Fitting a minibinder to a DksA/TraR zinc finger protein

A helical surface that mixes charged and oily side chains poses an awkward problem: a binder has to cover the nonpolar patches without stripping water from charges it cannot pair. The target here, a DksA/TraR C4-type zinc finger domain-containing protein from Thermomonosporaceae, presented such a surface to a 63-residue minibinder. All structures and binding outcomes were computed predictions, and none was measured.

Target sequence: MTASGAVRGTVGGPPPRPASAGRGPENAAARQARERLERQRRTRTAQLLIIEHEAEKRFGRNARESVLARCDTLRLTLREIEAALGRVDAGTYGRCEDCGEPIGRARLEILPYARRCVMCQQRRRQPGP

Starting binder: SEEETRRNARELKKRLRKVKKHLTRKQRLELAKMIVEMLFQMNPSPFDHNEFAEAVVDVLVDN

Here is the predicted structure of the unmutated complex.
């Protein structure tokens, strides 16, 4: 543990983390996933702040429904990104929550916060008898 | 409405399948990234966003 890393403005997680680079050498994919998720978190956070500011500035408390829906989409995505980062930390990232099978690598590259493989995701999207 | 969105997502998939024939796998992934990012800038509803994003990934990525 280094004093500089454990106590200076760092929040969350146990300080110090014994291996901030992940859990051994198999975690190169996990490191790449974390980097992608953190970039998306920054991008979606910036988008949200811009849209919230524009809605407040232009409309005050009477922001249009479409602007508010965009904010809601970004907030939900940010929650999913945070949950995915938790899965990276727990070592369960990339496994389908429904069937346990690995989620396709290319699918995770496009939707790094995905929880389900394509088959289980399609099953959930088909409502009805 | 959700049914209109599902219909529009099916139409998007048909158009993406036509374009896919002319793309390498790397180009398909790049296109998918671009479209998903554009959806965050254009699509106001969480339901609509999810329907269109899944359609893009289904056609350009999962196949």
């Amino acid at each position: 543990m280094t004093a500089s890393g454990a106590v200076r403005g760092t929040v969350g997680g146990p300080p110090p983390r014994p291996a901030s680079a992940g859990r051994g050498p198999e975690n190169a994919a996990a490191r790449q996933a974390r980097e992608r998720l953190e970039r998306q978190r920054r991008t979606r956070t910036a988008q949200l702040l811009i849209i919230e500011h524009e809605a407040e500035k232009r409309f005050g408390r009477n922001a249009r429904e479409s602007v508010l829906a965009r904010c809601d989409t970004l907030r939900l995505t940010l929650r999913e990104i945070e949950a995915a980062l938790g899965r990276v930390d727990a070592g369960t990232y990339g496994r389908c929550e429904d069937c346990g099978e690995p989620i396709g690598r290319a699918r995770l590259e496009i939707l790094p916060y995905a929880r389900r493989c394509v088959m289980c995701q399609q099953r959930r999207r088909q409502p009805g008898p | 409405s959700e049914e209109e969105t599902r219909r529009n997502a099916r139409e998007l998939k048909k158009r993406l399948r036509k374009v896919k024939k002319h793309l390498t796998r790397k180009q398909r992934l790049e296109l998918a990234k671009m479209i998903v990012e554009m959806l965050f800038q254009m699509n106001p509803s969480p339901f609509d966003h999810n329907e269109f994003a899944e359609a893009v990934v289904d056609v350009l990525v999962d196949n």

Each mutant was built from, and compared with, the best binder so far, called the reference. The starting design held that role at the outset.

The first edit was Phe40 to Ser, in the binder's second helix, where the ring rested against the target's Arg44, Leu74 and Thr77. The mutant was a poorer predicted binder. It could not be placed reliably, perhaps because a small polar serine left that patch uncovered.

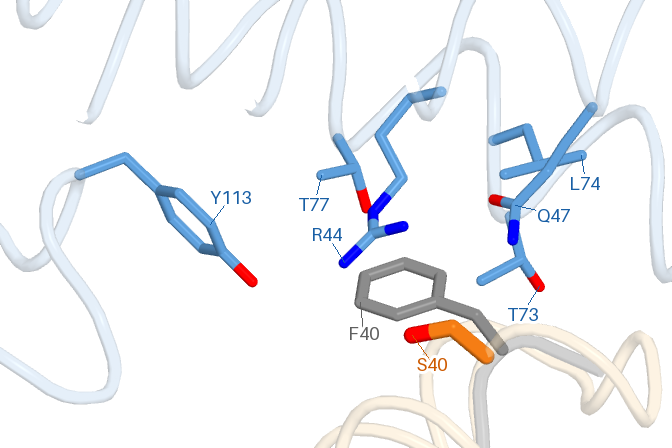
Phe40 to Ser, overlaid on the reference pose, with the old side chain gray, the new one orange, and target residues including Arg44, Leu74 and Thr77 blue. Each close-up shows one of several predicted models, with close polar atoms joined by dashes; the description keeps to bonds found in a majority of the models.

Phe40 to Asn came paired with Lys33 to Glu, which replaced a second-helix lysine that touched target Ile110 and formed a salt bridge with target Glu109. Together they were predicted to destabilize the complex greatly. No dependable pose emerged. Losing the ring and setting acid against acid could both have contributed.

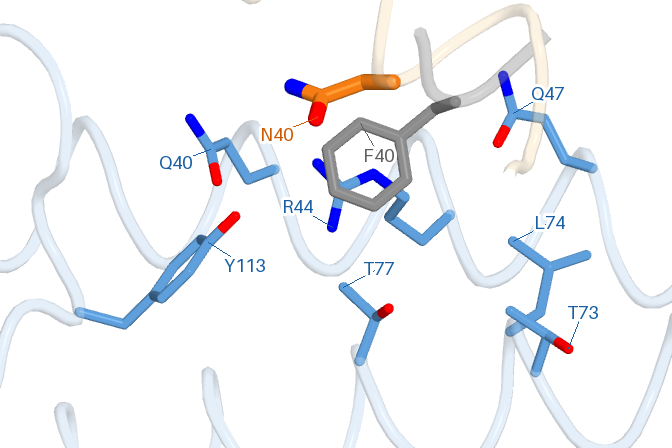
Phe40 to Asn, near target Arg44, Leu74 and Thr77.

Arg6 to Ala shortened a first-helix residue that only grazed target Arg125. This gave a poorer predicted binder. Its placement was uncertain, and so faint a contact did not explain the result.

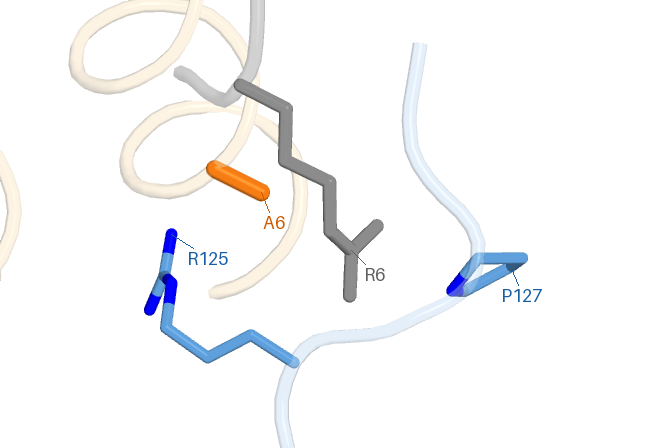
Arg6 to Ala, with target Arg125 and Pro127.

Lys33 to Arg and Glu51 to Gln, the latter in the third helix, changed the salt-bridge partners of target Glu109 and Arg125, respectively. The pair was predicted to stabilize the complex, and this mutant became the reference. Arg33 lay against target Ile110 and Gln51 brushed target Arg125, with neither bridge present. These contacts did not account for the gain, and neither edit could be credited alone.

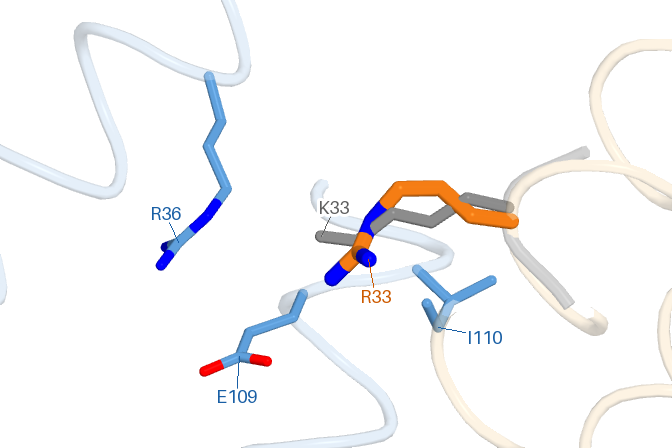
Lys33 to Arg, with target Arg36, Glu109 and Ile110.

In the loop between the binder's second and third helices, Asn43 to Gln lengthened a residue in light contact with target Arg70. The result was a much poorer predicted binder. With no trustworthy pose the cause stayed unclear, though asparagine often supports turns that glutamine suits less well.

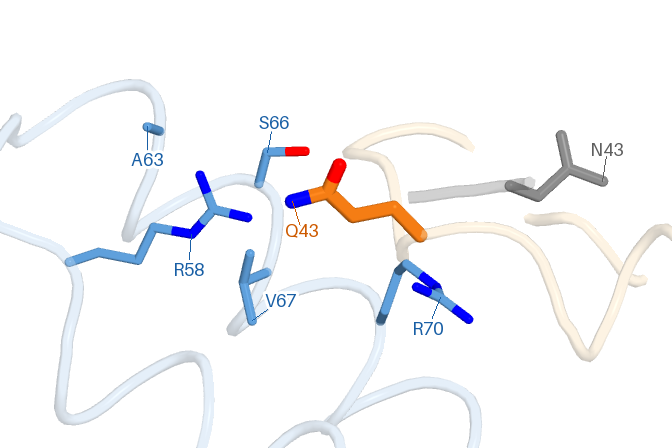
Asn43 to Gln, overlaid on the reference pose near target Ser66, Val67 and Arg70.

Glu37 to Gln neutralized a second-helix acid that paired with target Arg44 and hydrogen-bonded to target Gln47. It was predicted to destabilize the complex severely, and no reliable arrangement was found. Since glutamine has nearly the same shape, the missing charge was the likely cause.

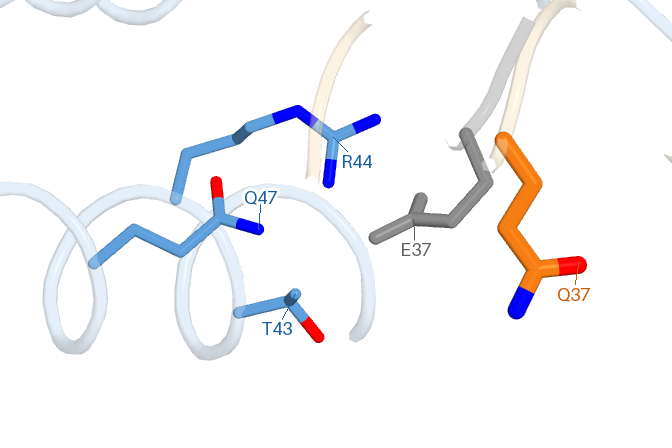
Glu37 to Gln, beside target Thr43, Arg44 and Gln47.

Near the binder's C-terminus, Asp62 to Tyr replaced an acid that bridged to target Arg107 and touched target Val118. This was a far poorer predicted binder, with no settled pose. A bulky neutral ring presumably could not stand in for the charge pair.

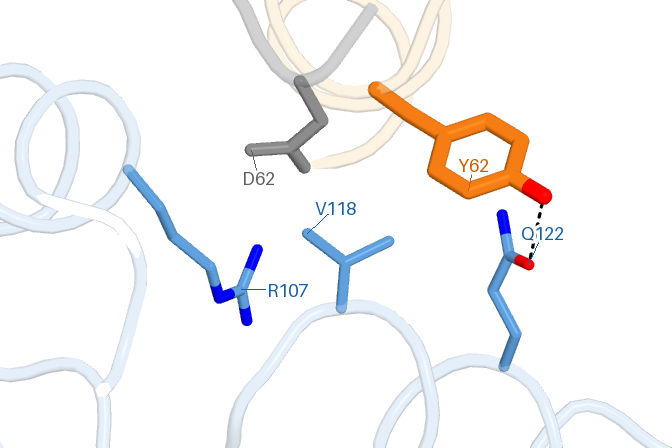
Asp62 to Tyr, with target Arg107, Val118 and Gln122.

Arg10 to Ser was combined with Val57 to Trp. Arg10, in the first helix, had no lasting target contact, while Val57, in the third, nestled among the target's Arg107, Ile110 and Leu111. A large destabilization was predicted, and the binder's position was unresolved. Tryptophan may have been too big, although an effect of Ser10 could not be excluded.

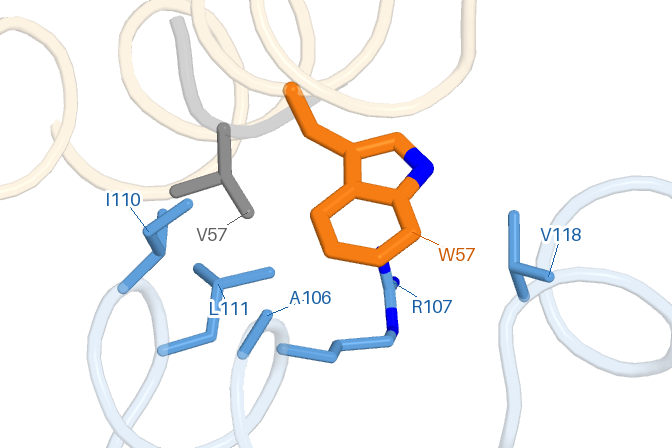
Val57 to Trp, among target Arg107, Ile110 and Leu111.

Pro46 to His altered the start of the third helix, where proline met the target's Asp72 and Leu76. The edit was predicted to destabilize the complex. Histidine found no steady partner, and binder residues Glu37, Pro44 and Ser45 lost hydrogen bonds to the target. Proline's rigidity may have held the neighboring loop in place.

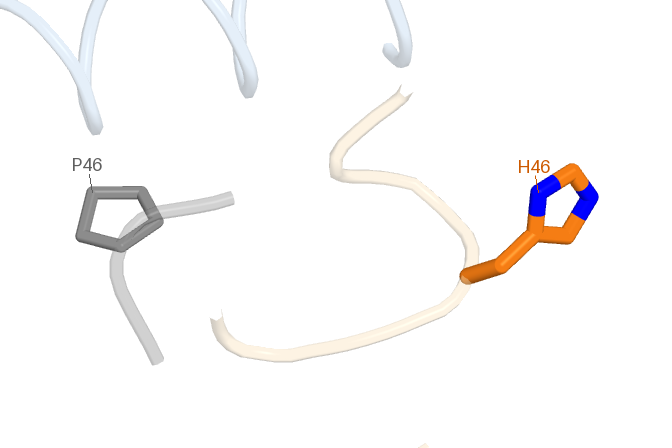
Pro46 to His, with the reference binder overlaid on the mutant's pose.

Arg33 to Leu and Glu54 to Lys came together. Arg33 leaned on target Ile110, while Glu54, in the third helix, bridged to the target's Arg107 and touched its Gln121 and Arg125. The mutant was a much poorer predicted binder and lacked a credible pose. Lysine near two arginines suggested repulsion, but the edits were not tested separately.

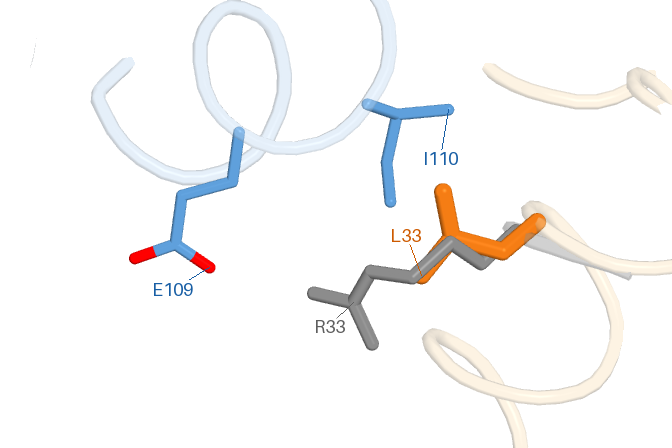
Arg33 to Leu, overlaid on the reference pose beside target Glu109 and Ile110.

Asp58 to Glu added a methylene to a third-helix acid that hydrogen-bonded to target Gln122. It was predicted to stabilize the complex greatly and was carried into the new reference. Glu58 kept that bond, packed against the same glutamine and formed a salt bridge with target Arg125. Longer reach probably helped, even though binder Lys13 now sat near that like-charged arginine and binder Ala32 lost contact with target Ile110.

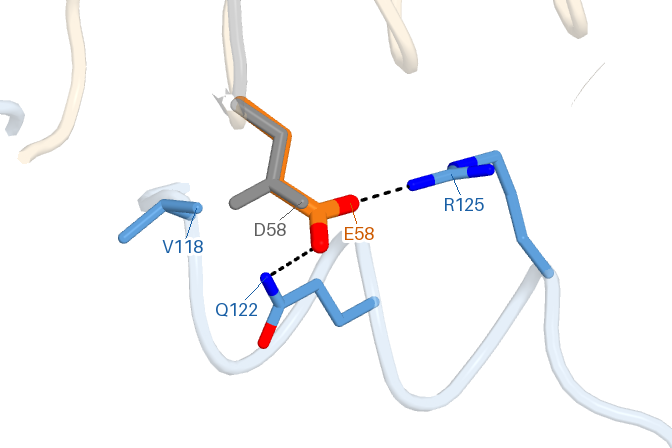
Asp58 to Glu, with target Val118, Gln122 and Arg125.

Val61 to Ala and Asp62 to Ser shrank two neighbors, the valine covering target Ala106 and Ile110 and the aspartate pairing with target Arg107. They made a far poorer predicted binder. Ala61 reached only target Ala106, Ser62 had no steady partner, and binder Glu58 lost its packing against target Gln122. Both nonpolar cover and charge pairing may have mattered.

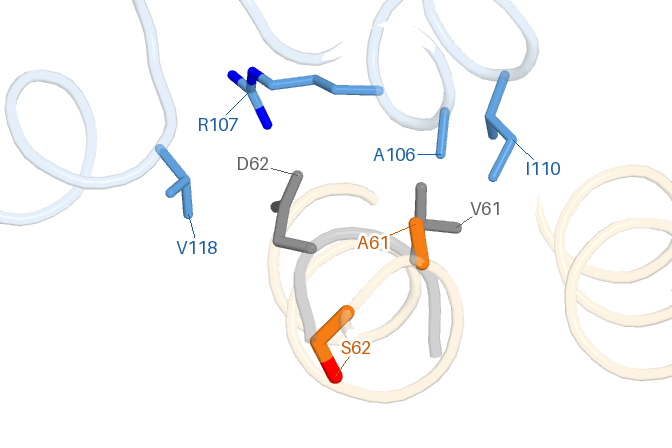
Val61 to Ala and Asp62 to Ser, near target Ala106, Arg107, Ile110 and Val118.

Gln51 to Lys put a positive charge where glutamine had skimmed target Arg125. The complex was predicted to be strongly destabilized. Lys51 made no consistent contact, binder Pro46 lost its packing, and binder Glu37 lost its hydrogen bond. Repulsion from the arginine may have shifted the binder.

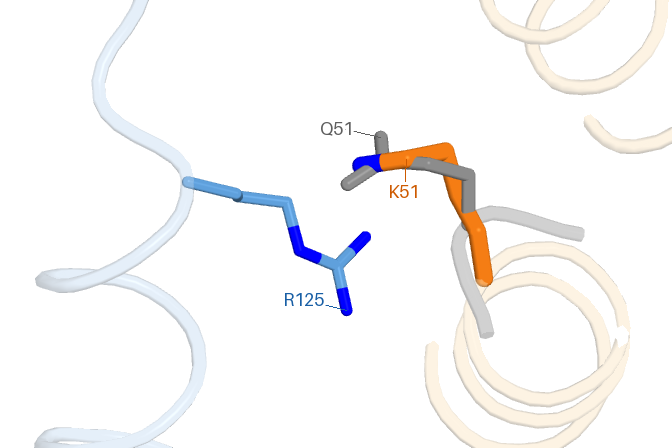
Gln51 to Lys, with target Arg125.

Glu37 to Ser replaced the partner of target Arg44 and Gln47, while Gln51 to Glu restored the original acid near target Arg125. This too was a much poorer predicted binder. Ser37 held no contact, Glu51 only grazed target Arg125, and binder Gln41, Pro46 and His49 each lost an interaction. The earlier glutamine edit pointed to position 37 as the likelier cause.

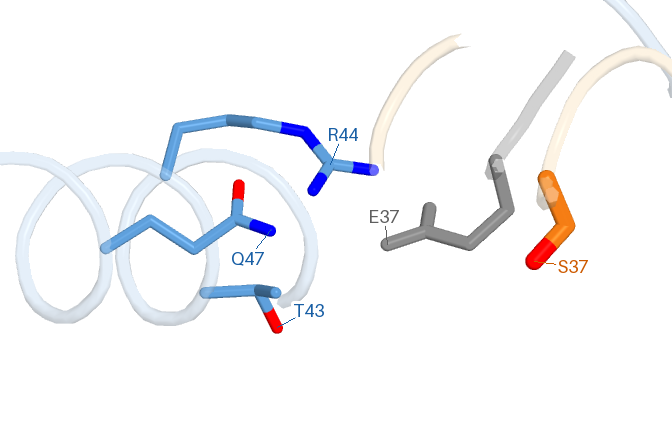
Glu37 to Ser, with target Thr43, Arg44 and Gln47.

Pro44 to Leu changed a loop residue whose backbone hydrogen-bonded to that of target Arg70. The mutant was a better predicted binder and took over as the reference. Leu44 made a backbone hydrogen bond with target Thr73 instead, and binder Gln41 lost its bond to target Arg70. Freed of the proline ring, the loop may have settled more comfortably, though the contacts alone did not show why.

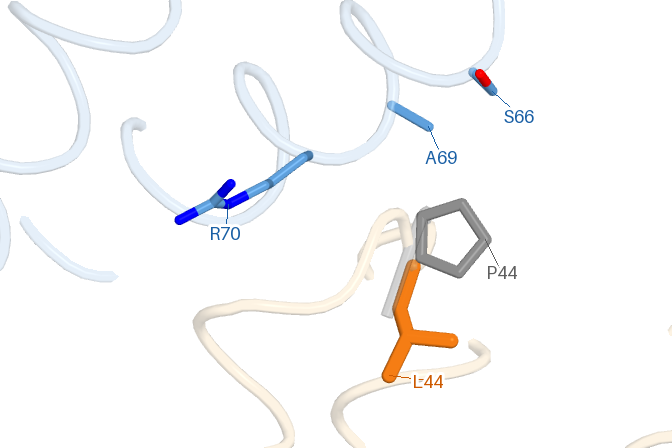
Pro44 to Leu, near target Ser66, Ala69 and Arg70.

Val57 to Glu and Asp62 to Gln moved a negative charge from the position paired with target Arg107 to the one that also covered target Ile110 and Leu111. The combination was predicted to destabilize the complex sharply. Glu57 bridged to target Arg107 but gave up both nonpolar contacts, and Gln62 merely brushed target Val118. Binder Glu54 gained a bridge to target Arg125, while binder Arg33 and Glu37 each lost a contact. The new charge pairs apparently could not repay those losses.

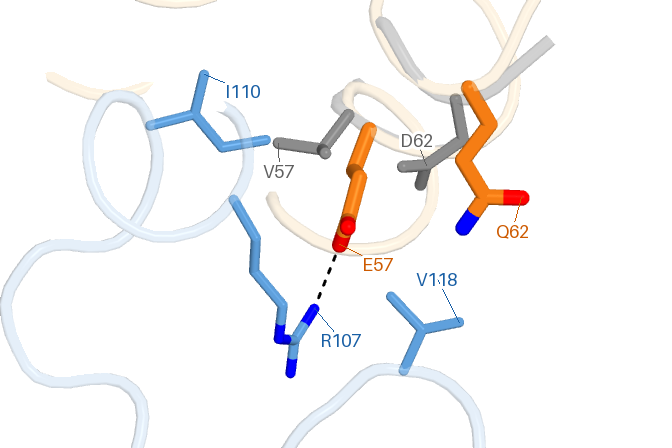
Val57 to Glu and Asp62 to Gln near target Arg107, Ile110 and Val118, with the reference overlaid on the mutant's pose.

Glu58 to Ile swapped the acid that engaged target Gln122 and Arg125 for a hydrocarbon. Predicted binding was essentially unchanged, and the reference stayed. Ile58 still packed against target Gln122, without the hydrogen bond or salt bridge. Binder Phe40 gained contact with target Thr73, and binder Lys13 no longer sat close to target Arg125. Packing may have mattered more than charge here, or these shifts may have compensated.

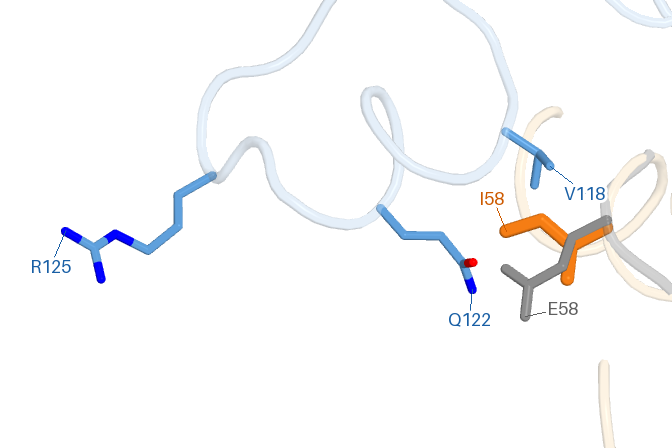
Glu58 to Ile, with target Val118, Gln122 and Arg125.

The best design overall carried Lys33 to Arg, Pro44 to Leu, Glu51 to Gln and Asp58 to Glu. It was a far better predicted binder than the start, with a confidently modelled interface in which binder Arg33 did form a salt bridge with target Glu109.

Final binder: SEEETRRNARELKKRLRKVKKHLTRKQRLELARMIVEMLFQMNLSPFDHNQFAEAVVEVLVDN

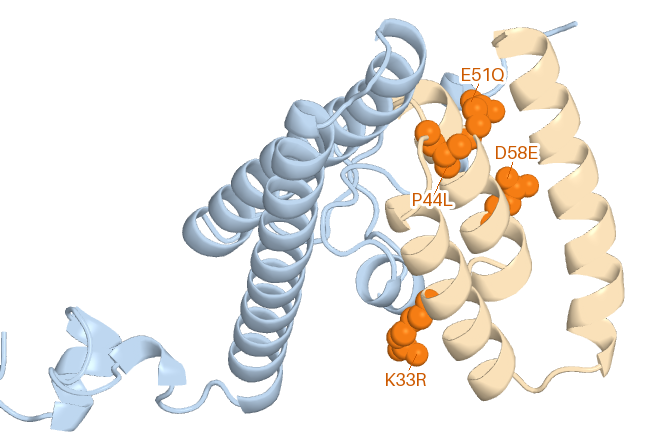
The whole final complex, with the target pale blue, the binder pale orange, and side chains that differ from the start as orange spheres.

The predictions favored a binder with acids facing the target's arginines: Glu37 against target Arg44, and Asp62 and probably Glu54 against target Arg107. They favored an aromatic ring at binder position 40 and, judging only from paired edits, valine-sized nonpolar groups at 57 and 61 over target Ile110. Position 58 did best with a side chain able to pack against target Gln122, whether glutamate or isoleucine. Around the binder's loop, the preferred residues were Asn43, Leu44 and Pro46, while Arg33 and Gln51 were favored as a pair and Arg6 was worth keeping for unclear reasons. The predictions argued against adding lysine near target Arg125, neutralizing the acids at 37 and 62, or putting small polar residues at 40, and more tentatively against bulk or charge at 57.